Mutations in a minibinder against Hfq from Evtepia sp.

A lone tryptophan, in the loop after the target's last strand, is the most distinctive residue of this binding site. The target is the RNA chaperone Hfq from Evtepia sp., possibly a single domain of it, and the binder has 94 residues. All structures and changes in binding described here are computed, and none is measured.

Target sequence: MQTQMTTQVRKRNLQDLLLSKLRRSRMGATVFLVNGFQIRGEIRGFDAFVVVIYSEGRQQMVYKHAISTVVPERPLFWEEEGAE

Starting binder sequence: MKSLIEVLVEAHKEMMKVYKKEAKKLSAEELIKKYANVYIKYLKKYGVKEADLIIDVDGKDKASVLIIFYDPKNKEKRPILINYDKSWEKIFDF

Here is the predicted structure of the unmutated complex.
């Protein structure tokens, strides 16, 4: 089985791209924190340093540097930045 | 049997073990590649056959990898994003 088809090293903000798609789609995501906690919720907004997640009836502000893994809960269309 | 999230919980635990053993020895780029390999190992156990990786490195302190794979159990294409930040030292070392 092939474990990896391609690897690209690119200078771009992948986290911001994914967060933008999640916020725009209002899709739920599971956000893993480096300490092992999980936040399941909707991305409501973000800036350079923080992400606002709506979960269980409340908004939580999470530092971007504390986020280890982001998993969208449904299919999310992904395409390369700059494709026509 | 296990859901994608349950598998990723285990991958995250193993990733943090890699962090604790190697973070002071490796660059952000080297670490994020090792993290990707950990996640790929667990995705294979879940049934993933192929994945595309896109890596973003920002200096010495930050890196991320986007793993795009076909989820065979839900029959849909999924992204997951894994981050590394040197400031994790402040979260774990205290």
């Amino acid at each position: 089985m092939q474990t990896q088809m391609t690897t690209q090293v690119r200078k771009r903000n992948l986290q911001d791209l994914l967060l933008s798609k999640l916020r725009r789609s209002r899709m739920g995501a599971t956000v893993f924190l480096v300490n092992g906690f999980q936040i399941r919720g909707e991305i409501r907004g973000f800036d350079a340093f923080v992400v606002v997640i709506y979960s269980e009836g409340r908004q939580q502000m999470v530092y971007k540097h504390a986020i280890s893994t982001v998993v969208p809960e449904r299919p999310l269309f992904w395409e390369e930045e700059g494709a026509e | 049997m296990k859901s994608l999230i349950e598998v990723l919980v285990e991958a995250h635990k193993e990733m943090m073990k890699v962090y604790k053993k190697e973070a002071k020895k490796l660059s952000a780029e080297e670490l994020i590649k090792k993290y990707a390999n950990v996640y790929i190992k667990y995705l294979k156990k879940y049934g993933v056959k192929e994945a595309d990786l896109i890596i973003d490195v920002d200096g010495k302190d930050k890196a991320s990898v986007l793993i795009i794979f076909y989820d065979p159990k839900n029959k849909e294409k999924r992204p997951i994003l894994i981050n590394y930040d040197k400031s994790w030292e402040k979260i774990f070392d205290f």

In the starting model, binder strand 1 pairs with the target's N-terminal strand, and binder strand 3 pairs with target S68 and V70. Binder helices 1 and 3 cover target F32 and V34, while strand 2 meets the tryptophan, target W78. Each trial is made on, and compared with, the best design so far, called the template. Mutations always refer to the binder.

Trial 1. I82Y with W88Q is strongly disfavored by the calculation. On strand 3, Y82 rests against target S68, which I82 only grazes. In helix 3, Q88 keeps the tryptophan's contact with target V34 and its hydrogen bond to the target H65 backbone, but leaves S68. Binder H12 also loses its bond to the target L33 backbone, and binder I54 leaves target L14. These wider losses suggest a disturbed fit, although neither mutation can be singled out.

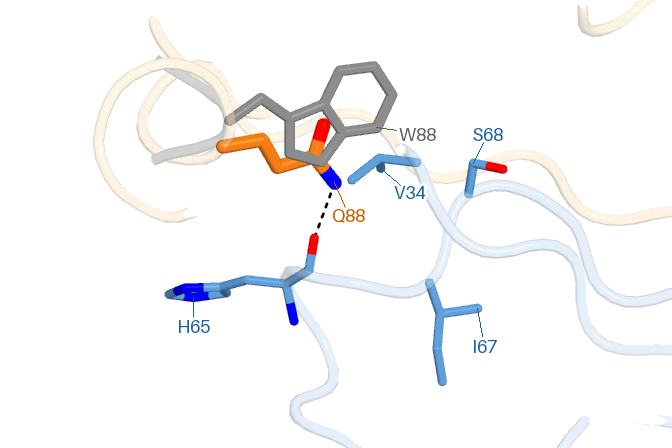
W88Q is shown near target V34, H65, I67 and S68, with the old side chain gray, the new one orange and target residues blue. Dashes in these pictures mark polar contacts in a single prediction; a bond that most other predictions lack is treated as absent in the text.

Trial 2. The calculation is essentially indifferent to E50D with D56E. Both conserve a negative charge on strand 1, and position 50 stays marginal to the interface. The longer E56 retains target L14, bonds to its backbone and reaches target R12 and N13. Binder R78 meanwhile loses its hydrogen bond to the target P72 backbone, which may offset the gain. The template is kept.

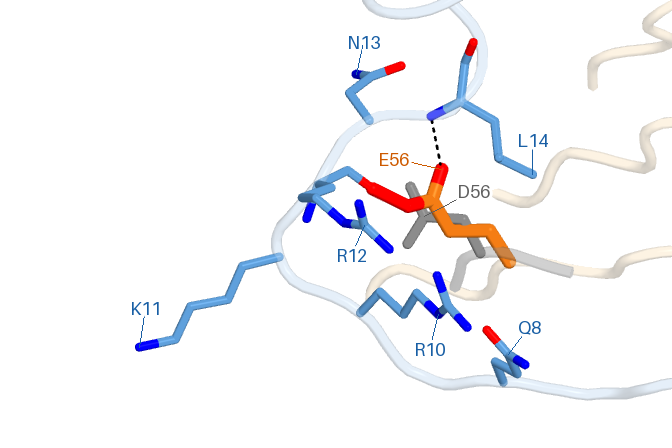
D56E is shown with target R12, N13, L14 and their neighbors.

Trial 3. I54Q with R78I is heavily disfavored. I54, on strand 1, lies against target L14, whereas the polar Q54 hardly reaches it. On strand 3, I78 gives up the arginine's bond to the target P72 backbone and finds no lasting partner, and binder L81 slips off target L18. Poorer nonpolar cover of the target's helical leucines is a plausible cause, despite a new contact between binder L66 and target L14.

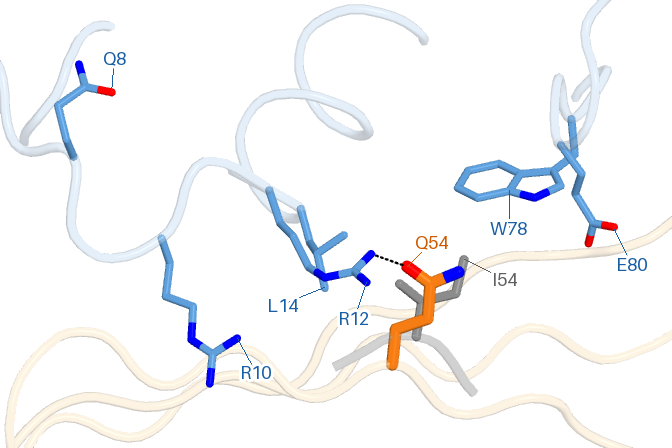
I54Q is shown among target Q8, R10, L14 and W78.

Trial 4. Combining H12F and L81F gives a design that the calculation strongly disfavors. H12, in helix 1, hydrogen-bonds to target S68 and the L33 backbone. Phenylalanine stays against target F32 but can make neither bond. On strand 3, F81 preserves backbone pairing with target V70 and contact with L14 and Q15, yet loses L18. Either the missing bonds or the bulkier ring could account for the result.

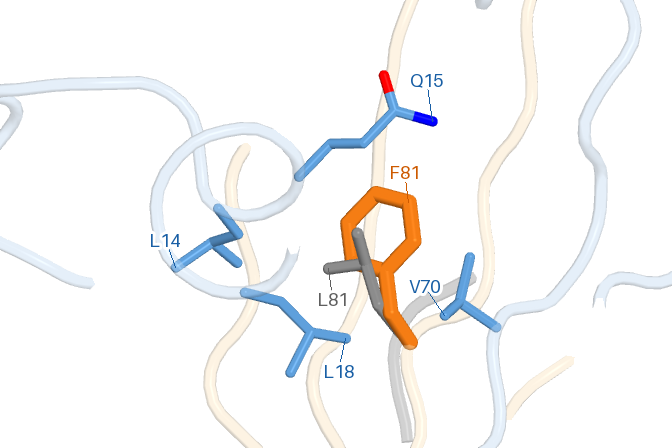
L81F is shown beside target L14, Q15, L18 and V70.

Trial 5. K44E with L81N is disfavored. In helix 2, E44 lets go of target T3 but stays with M1 and bonds to its backbone. N81 still pairs with target V70 and touches Q15, but abandons L14 and L18. A small amide is probably a poor partner for these leucines, though the charge reversal at position 44 may contribute.

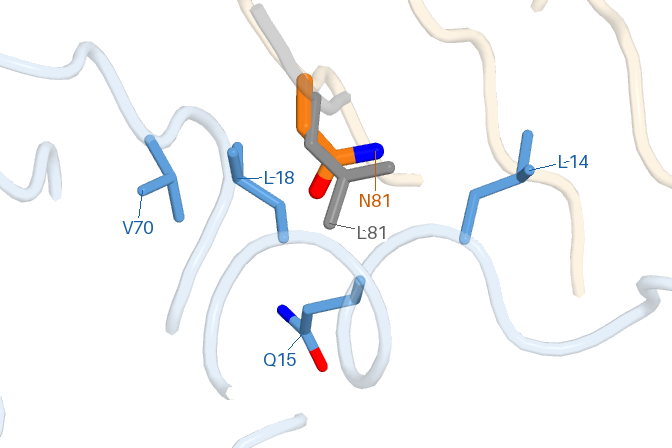
L81N is shown facing target L14, Q15, L18 and V70.

Trial 6. I40S with D85S leaves predicted binding about where it was. Serine at position 40, in helix 2, loses the isoleucine's contact with target T3, and serine at 85, on strand 3, only brushes target H65. Binder I91 also leaves target V34. These contacts appear to contribute little, and the template stays unchanged.

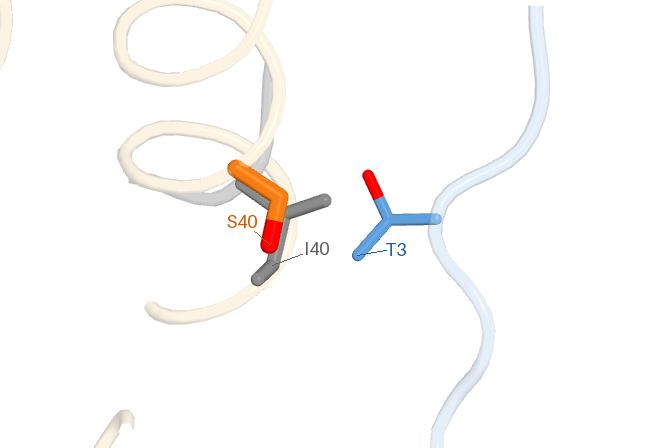
I40S is shown next to target T3.

Trial 7. The calculation disfavors M16L with L66F. Position 16, in helix 1, only skims target V34 with either side chain. On strand 2, F66 keeps the leucine's contact with target W78 and adds L14 and L18, while binder H12 loses target V34. An aromatic ring would seem to suit this nonpolar patch, and the contacts do not clearly explain the decline.

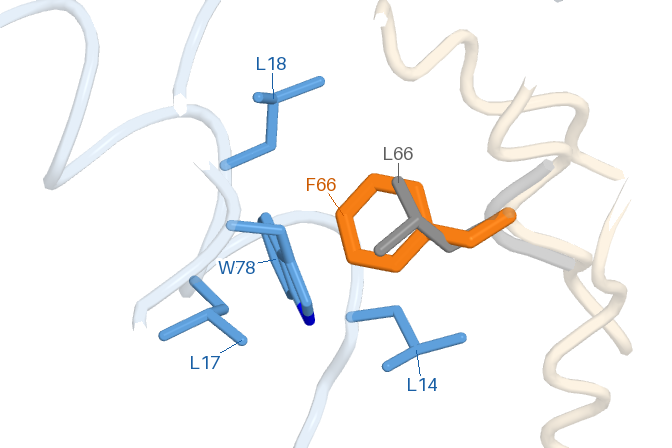
L66F is shown with target L14, L17, L18 and W78.

Trial 8. L66Y with L81F is strongly disfavored. The model cannot place this binder reliably, so no new contacts can be described. In the template, L66 meets target W78, and L81 meets target L14, Q15 and L18. Two larger rings may overcrowd this region, but that is conjecture.

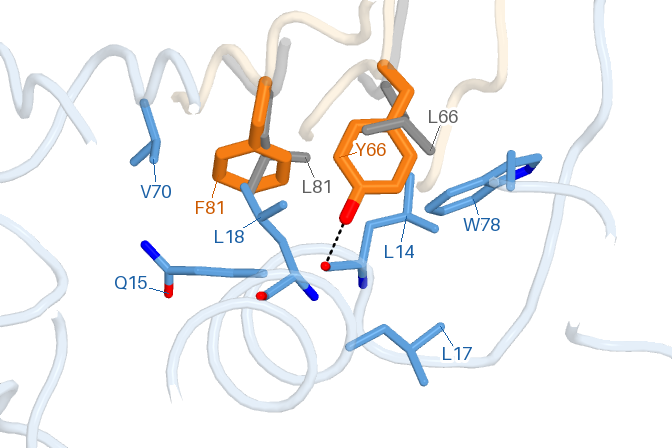
L81F and L66Y are shown with target L14, Q15, L18, V70 and W78.

Trial 9. D56W together with L66W is also disfavored by a wide margin. W56 extends from target L14 to R10 and N13, and W66 adds target L14 and L18 to its contact with W78. Binder I54, however, loses target L14. The indoles may displace an existing contact without fitting as well themselves. Every aromatic residue tried at position 66 has accompanied a decline, though always with a second mutation.

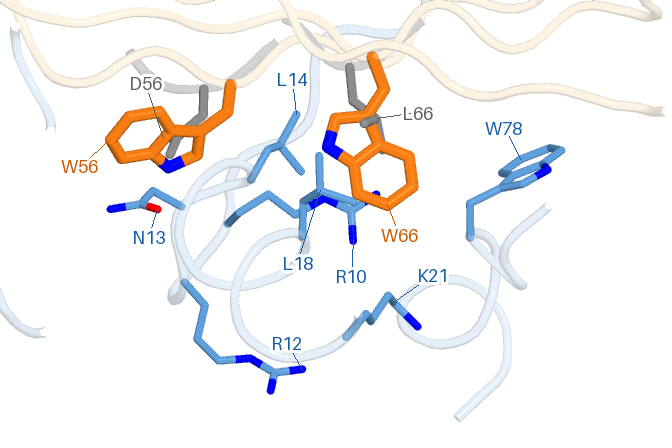
D56W and L66W are shown around target R10, N13, L14, L18 and W78.

Trial 10. Y39L with D52H is disfavored by the calculation. From helix 2, Y39 both lies against target T69 and hydrogen-bonds to it, while the shorter L39 makes no stable contact. Position 52, on strand 1, remains peripheral, with histidine just grazing target Q4 and T6. Binder H12 and I91 also leave target V34. Loss of the tyrosine is the likelier explanation.

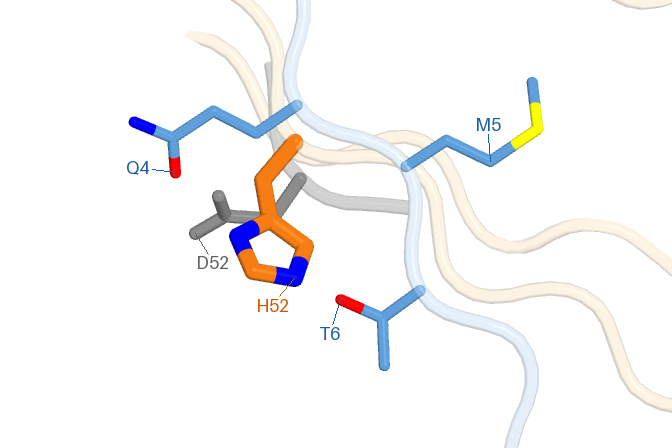
D52H is shown alongside target Q4, M5 and T6.

Trial 11. K77L with F92M is neither favored nor disfavored. L77, on strand 3, is as loosely associated with target P75 as the lysine is. M92, in the C-terminal loop, keeps target V34 but not N35, and a salt bridge appears between binder D56 and target R10. A ring at position 92 seems unnecessary, but the template is retained.

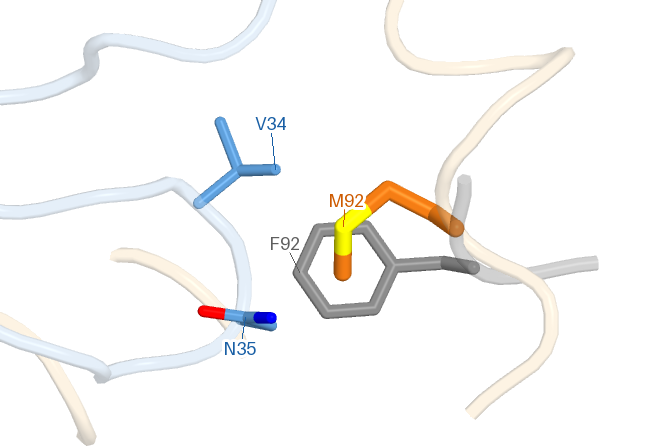
F92M is shown near target V34 and N35.

Trial 12. The calculation strongly disfavors L81F with W88E. Here F81 reproduces the leucine's contacts, including target L18. E88 loses target V34, S68 and the bond to the H65 backbone, and binder H12, I91 and F92 all leave V34 too. Uncovering this valine may be costly. L81F is nevertheless common to three large declines, so it remains suspect even with its contacts intact.

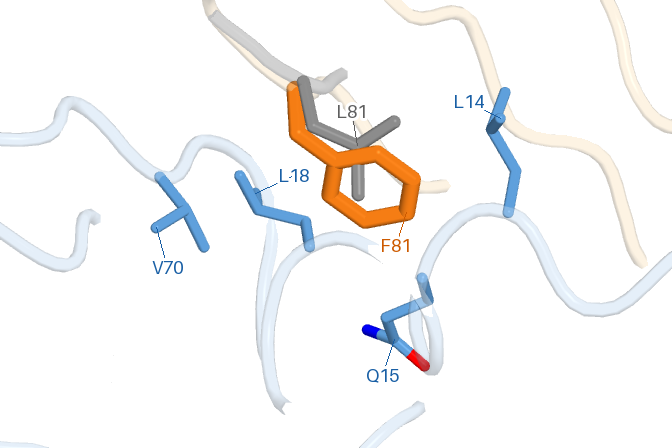
L81F is shown against target L14, Q15, L18 and V70.

Trial 13. I40T with L81M is disfavored. T40 shifts from target T3 to M5, and M81 keeps the leucine's partners and its pairing with target V70. The contacts offer little explanation. Since serine at position 40 was tolerated in trial 6, a tentative inference is that branched leucine fits target L14 and L18 better than flexible methionine does.

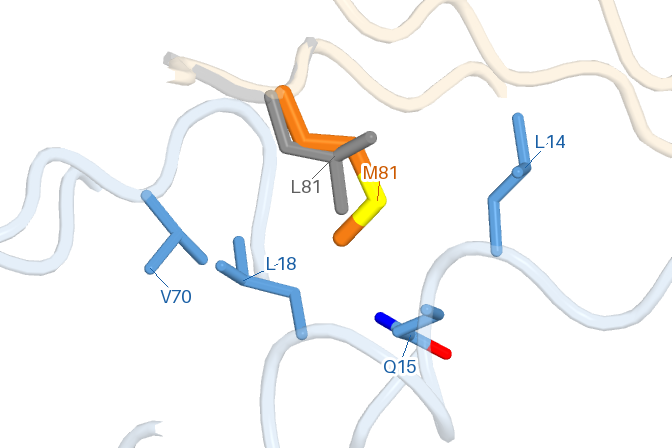
L81M is shown with target L14, Q15, L18 and V70.

Trial 14. A51V with K77P is favored by the calculation. On strand 1, where alanine only brushes the target, V51 rests on target T3 and forms a backbone hydrogen bond with Q4. P77 pairs through its backbone with target L76 and lies against target F77, improving on the lysine's glancing contact. Binder N83 gains a bond to the target I67 backbone, while binder L81 trades target L18 for side-chain contact with V70. Valine suits strands and proline restricts the backbone, so both may steady the pairing, though their shares are unknown. This design becomes the template.

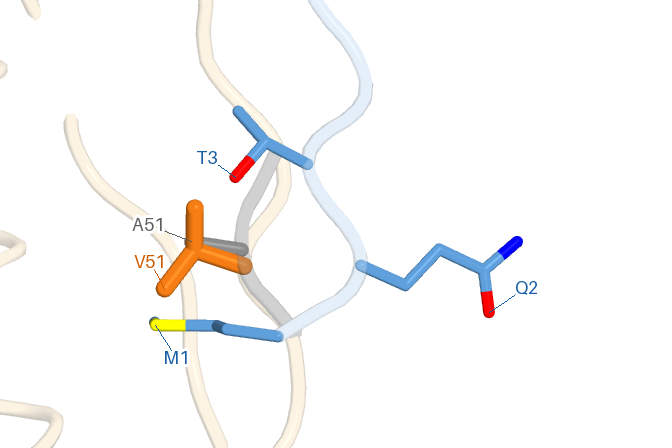
A51V is shown beside target M1, Q2 and T3.

Trial 15. I40L with V51T makes no appreciable difference to the calculation. I40 touches target M1 in the new template, whereas L40 has no steady partner. T51 only skims target Q2 and T3 and lacks the valine's backbone bond to Q4. Threonine shares valine's branched shape, which may explain the tolerance, and the Q4 bond alone seems not to be decisive. Neither mutation is carried forward.

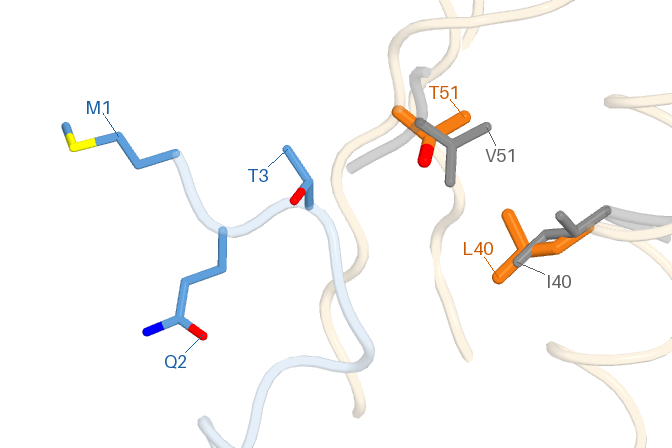
V51T and I40L are shown near target M1, Q2 and T3.

Trial 16. Y39F with L53N is disfavored. F39 still touches target T69 but lacks the hydroxyl needed to bond to it. L53, on strand 1, covers target T3 and M5 and pairs with the Q4 and T6 backbones, and N53 holds none of these. Binder H12 also loses its bond to the target L33 backbone. Weakened strand pairing is a likely cost, and, as in trial 10, so is the missing T69 bond.

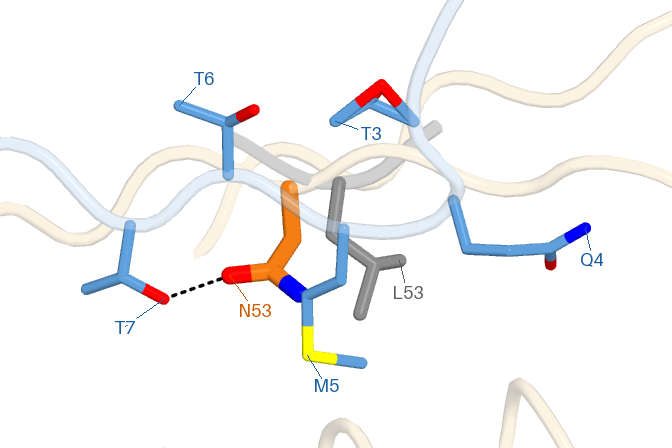
L53N is shown along target T3 to T7.

Trial 17. For V9G with N83I, the calculation shows no clear preference. G9, in helix 1, gives up most of the valine's contact with target F32. I83, on strand 3, loses the bond to the target I67 backbone but keeps pairing with S68 and makes side-chain contact with Q15, I67 and S68. Binder L81 returns to target L18. Gains and losses may cancel, and the template stands.

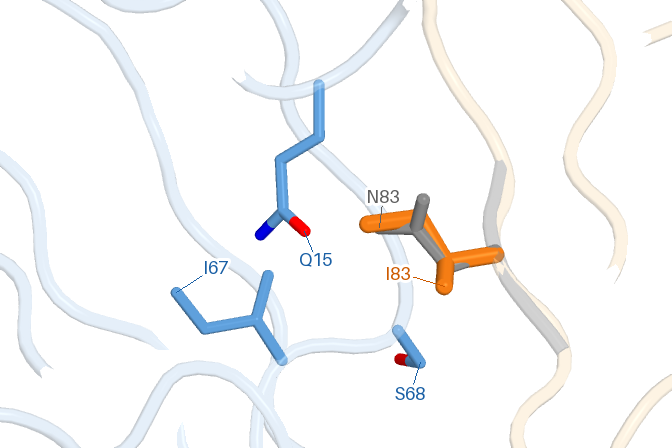
N83I is shown with target Q15, I67 and S68.

Trial 18. L8A with L81E is sharply disfavored. In helix 1, A8 retains target V71 and also touches F32. E81 keeps target L14, Q15 and the V70 backbone pairing, but loses side-chain contact with V70. Binder Y39 detaches from target T69, and binder N83 loses its bond to the target I67 backbone. A carboxylate in this nonpolar site is probably costly, although shrinking L8 could also loosen the binder's core.

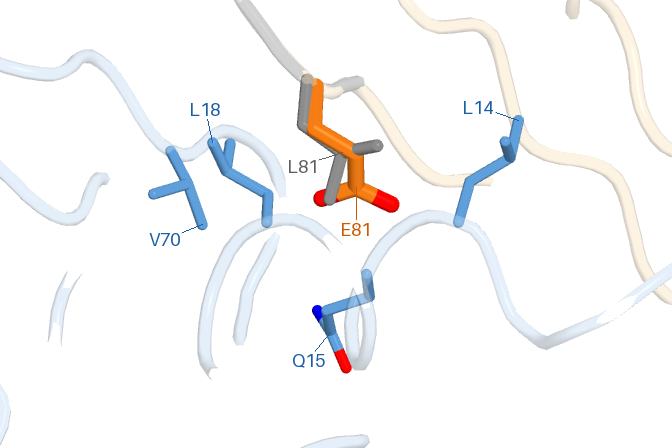
L81E is shown among target L14, Q15, L18 and V70.

Trial 19. The calculation favors D52K with W88S. K52, like the aspartate, only grazes target Q4. S88 keeps target V34 but relinquishes S68 and the bond to the H65 backbone. Elsewhere, binder I5 gains target F32, binder I54 gains target Q8, and binder L81 exchanges side-chain contact with target V70 for L18. The mutated residues' own contacts do not explain the improvement, which may reflect altered charge or a slight reseating of the binder. The tryptophan is evidently dispensable here, and both mutations are kept.

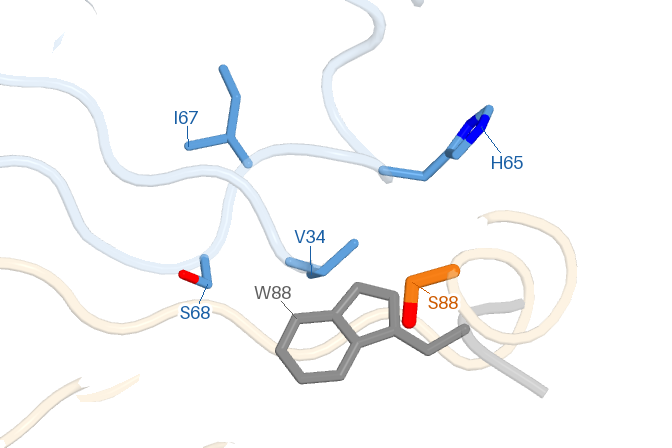
W88S is shown near target V34, H65, I67 and S68.

The best design overall is that of trial 19, carrying A51V, D52K, K77P and W88S. It is strongly favored over the starting design, and its interface is predicted with confidence.

Final binder sequence: MKSLIEVLVEAHKEMMKVYKKEAKKLSAEELIKKYANVYIKYLKKYGVKEVKLIIDVDGKDKASVLIIFYDPKNKEPRPILINYDKSSEKIFDF

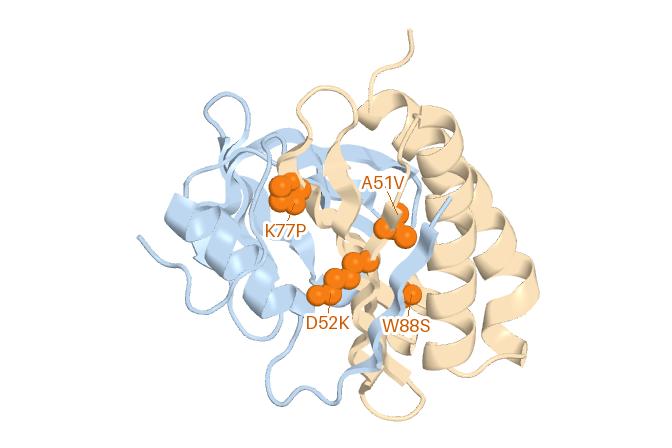
The whole final complex is shown with the target pale blue, the binder pale orange and side chains that differ from the start as orange spheres.

Because mutations were made in pairs, preferences at single positions remain inferences. The predictions favor a binder that pairs with two target strands. Along target Q2 to Q8, they favor a branched residue at binder position 51 and nonpolar L53 and I55. Along target S68 to L76, they favor strand 3 pairing, with P77 against target F77. The nonpolar patch of target L14, L18 and W78 appears best served by moderately sized aliphatic residues, namely binder I54, L66 and especially L81, every replacement of which accompanied a decline. Polar contact seems most useful from binder H12 to target S68 and the L33 backbone, and from the hydroxyl of binder Y39 to target T69.

Target V34 stays covered in the favored designs, but a small serine suffices at binder position 88, whereas glutamine and glutamate there occur only in strongly disfavored pairs. Binder positions 40, 50, 85 and 92 appear tolerant. The predictions argue against aromatic rings at binder positions 66 and 81, polar residues at 53, 54 and 81, and loss of the hydrogen-bonding groups at 12 and 39.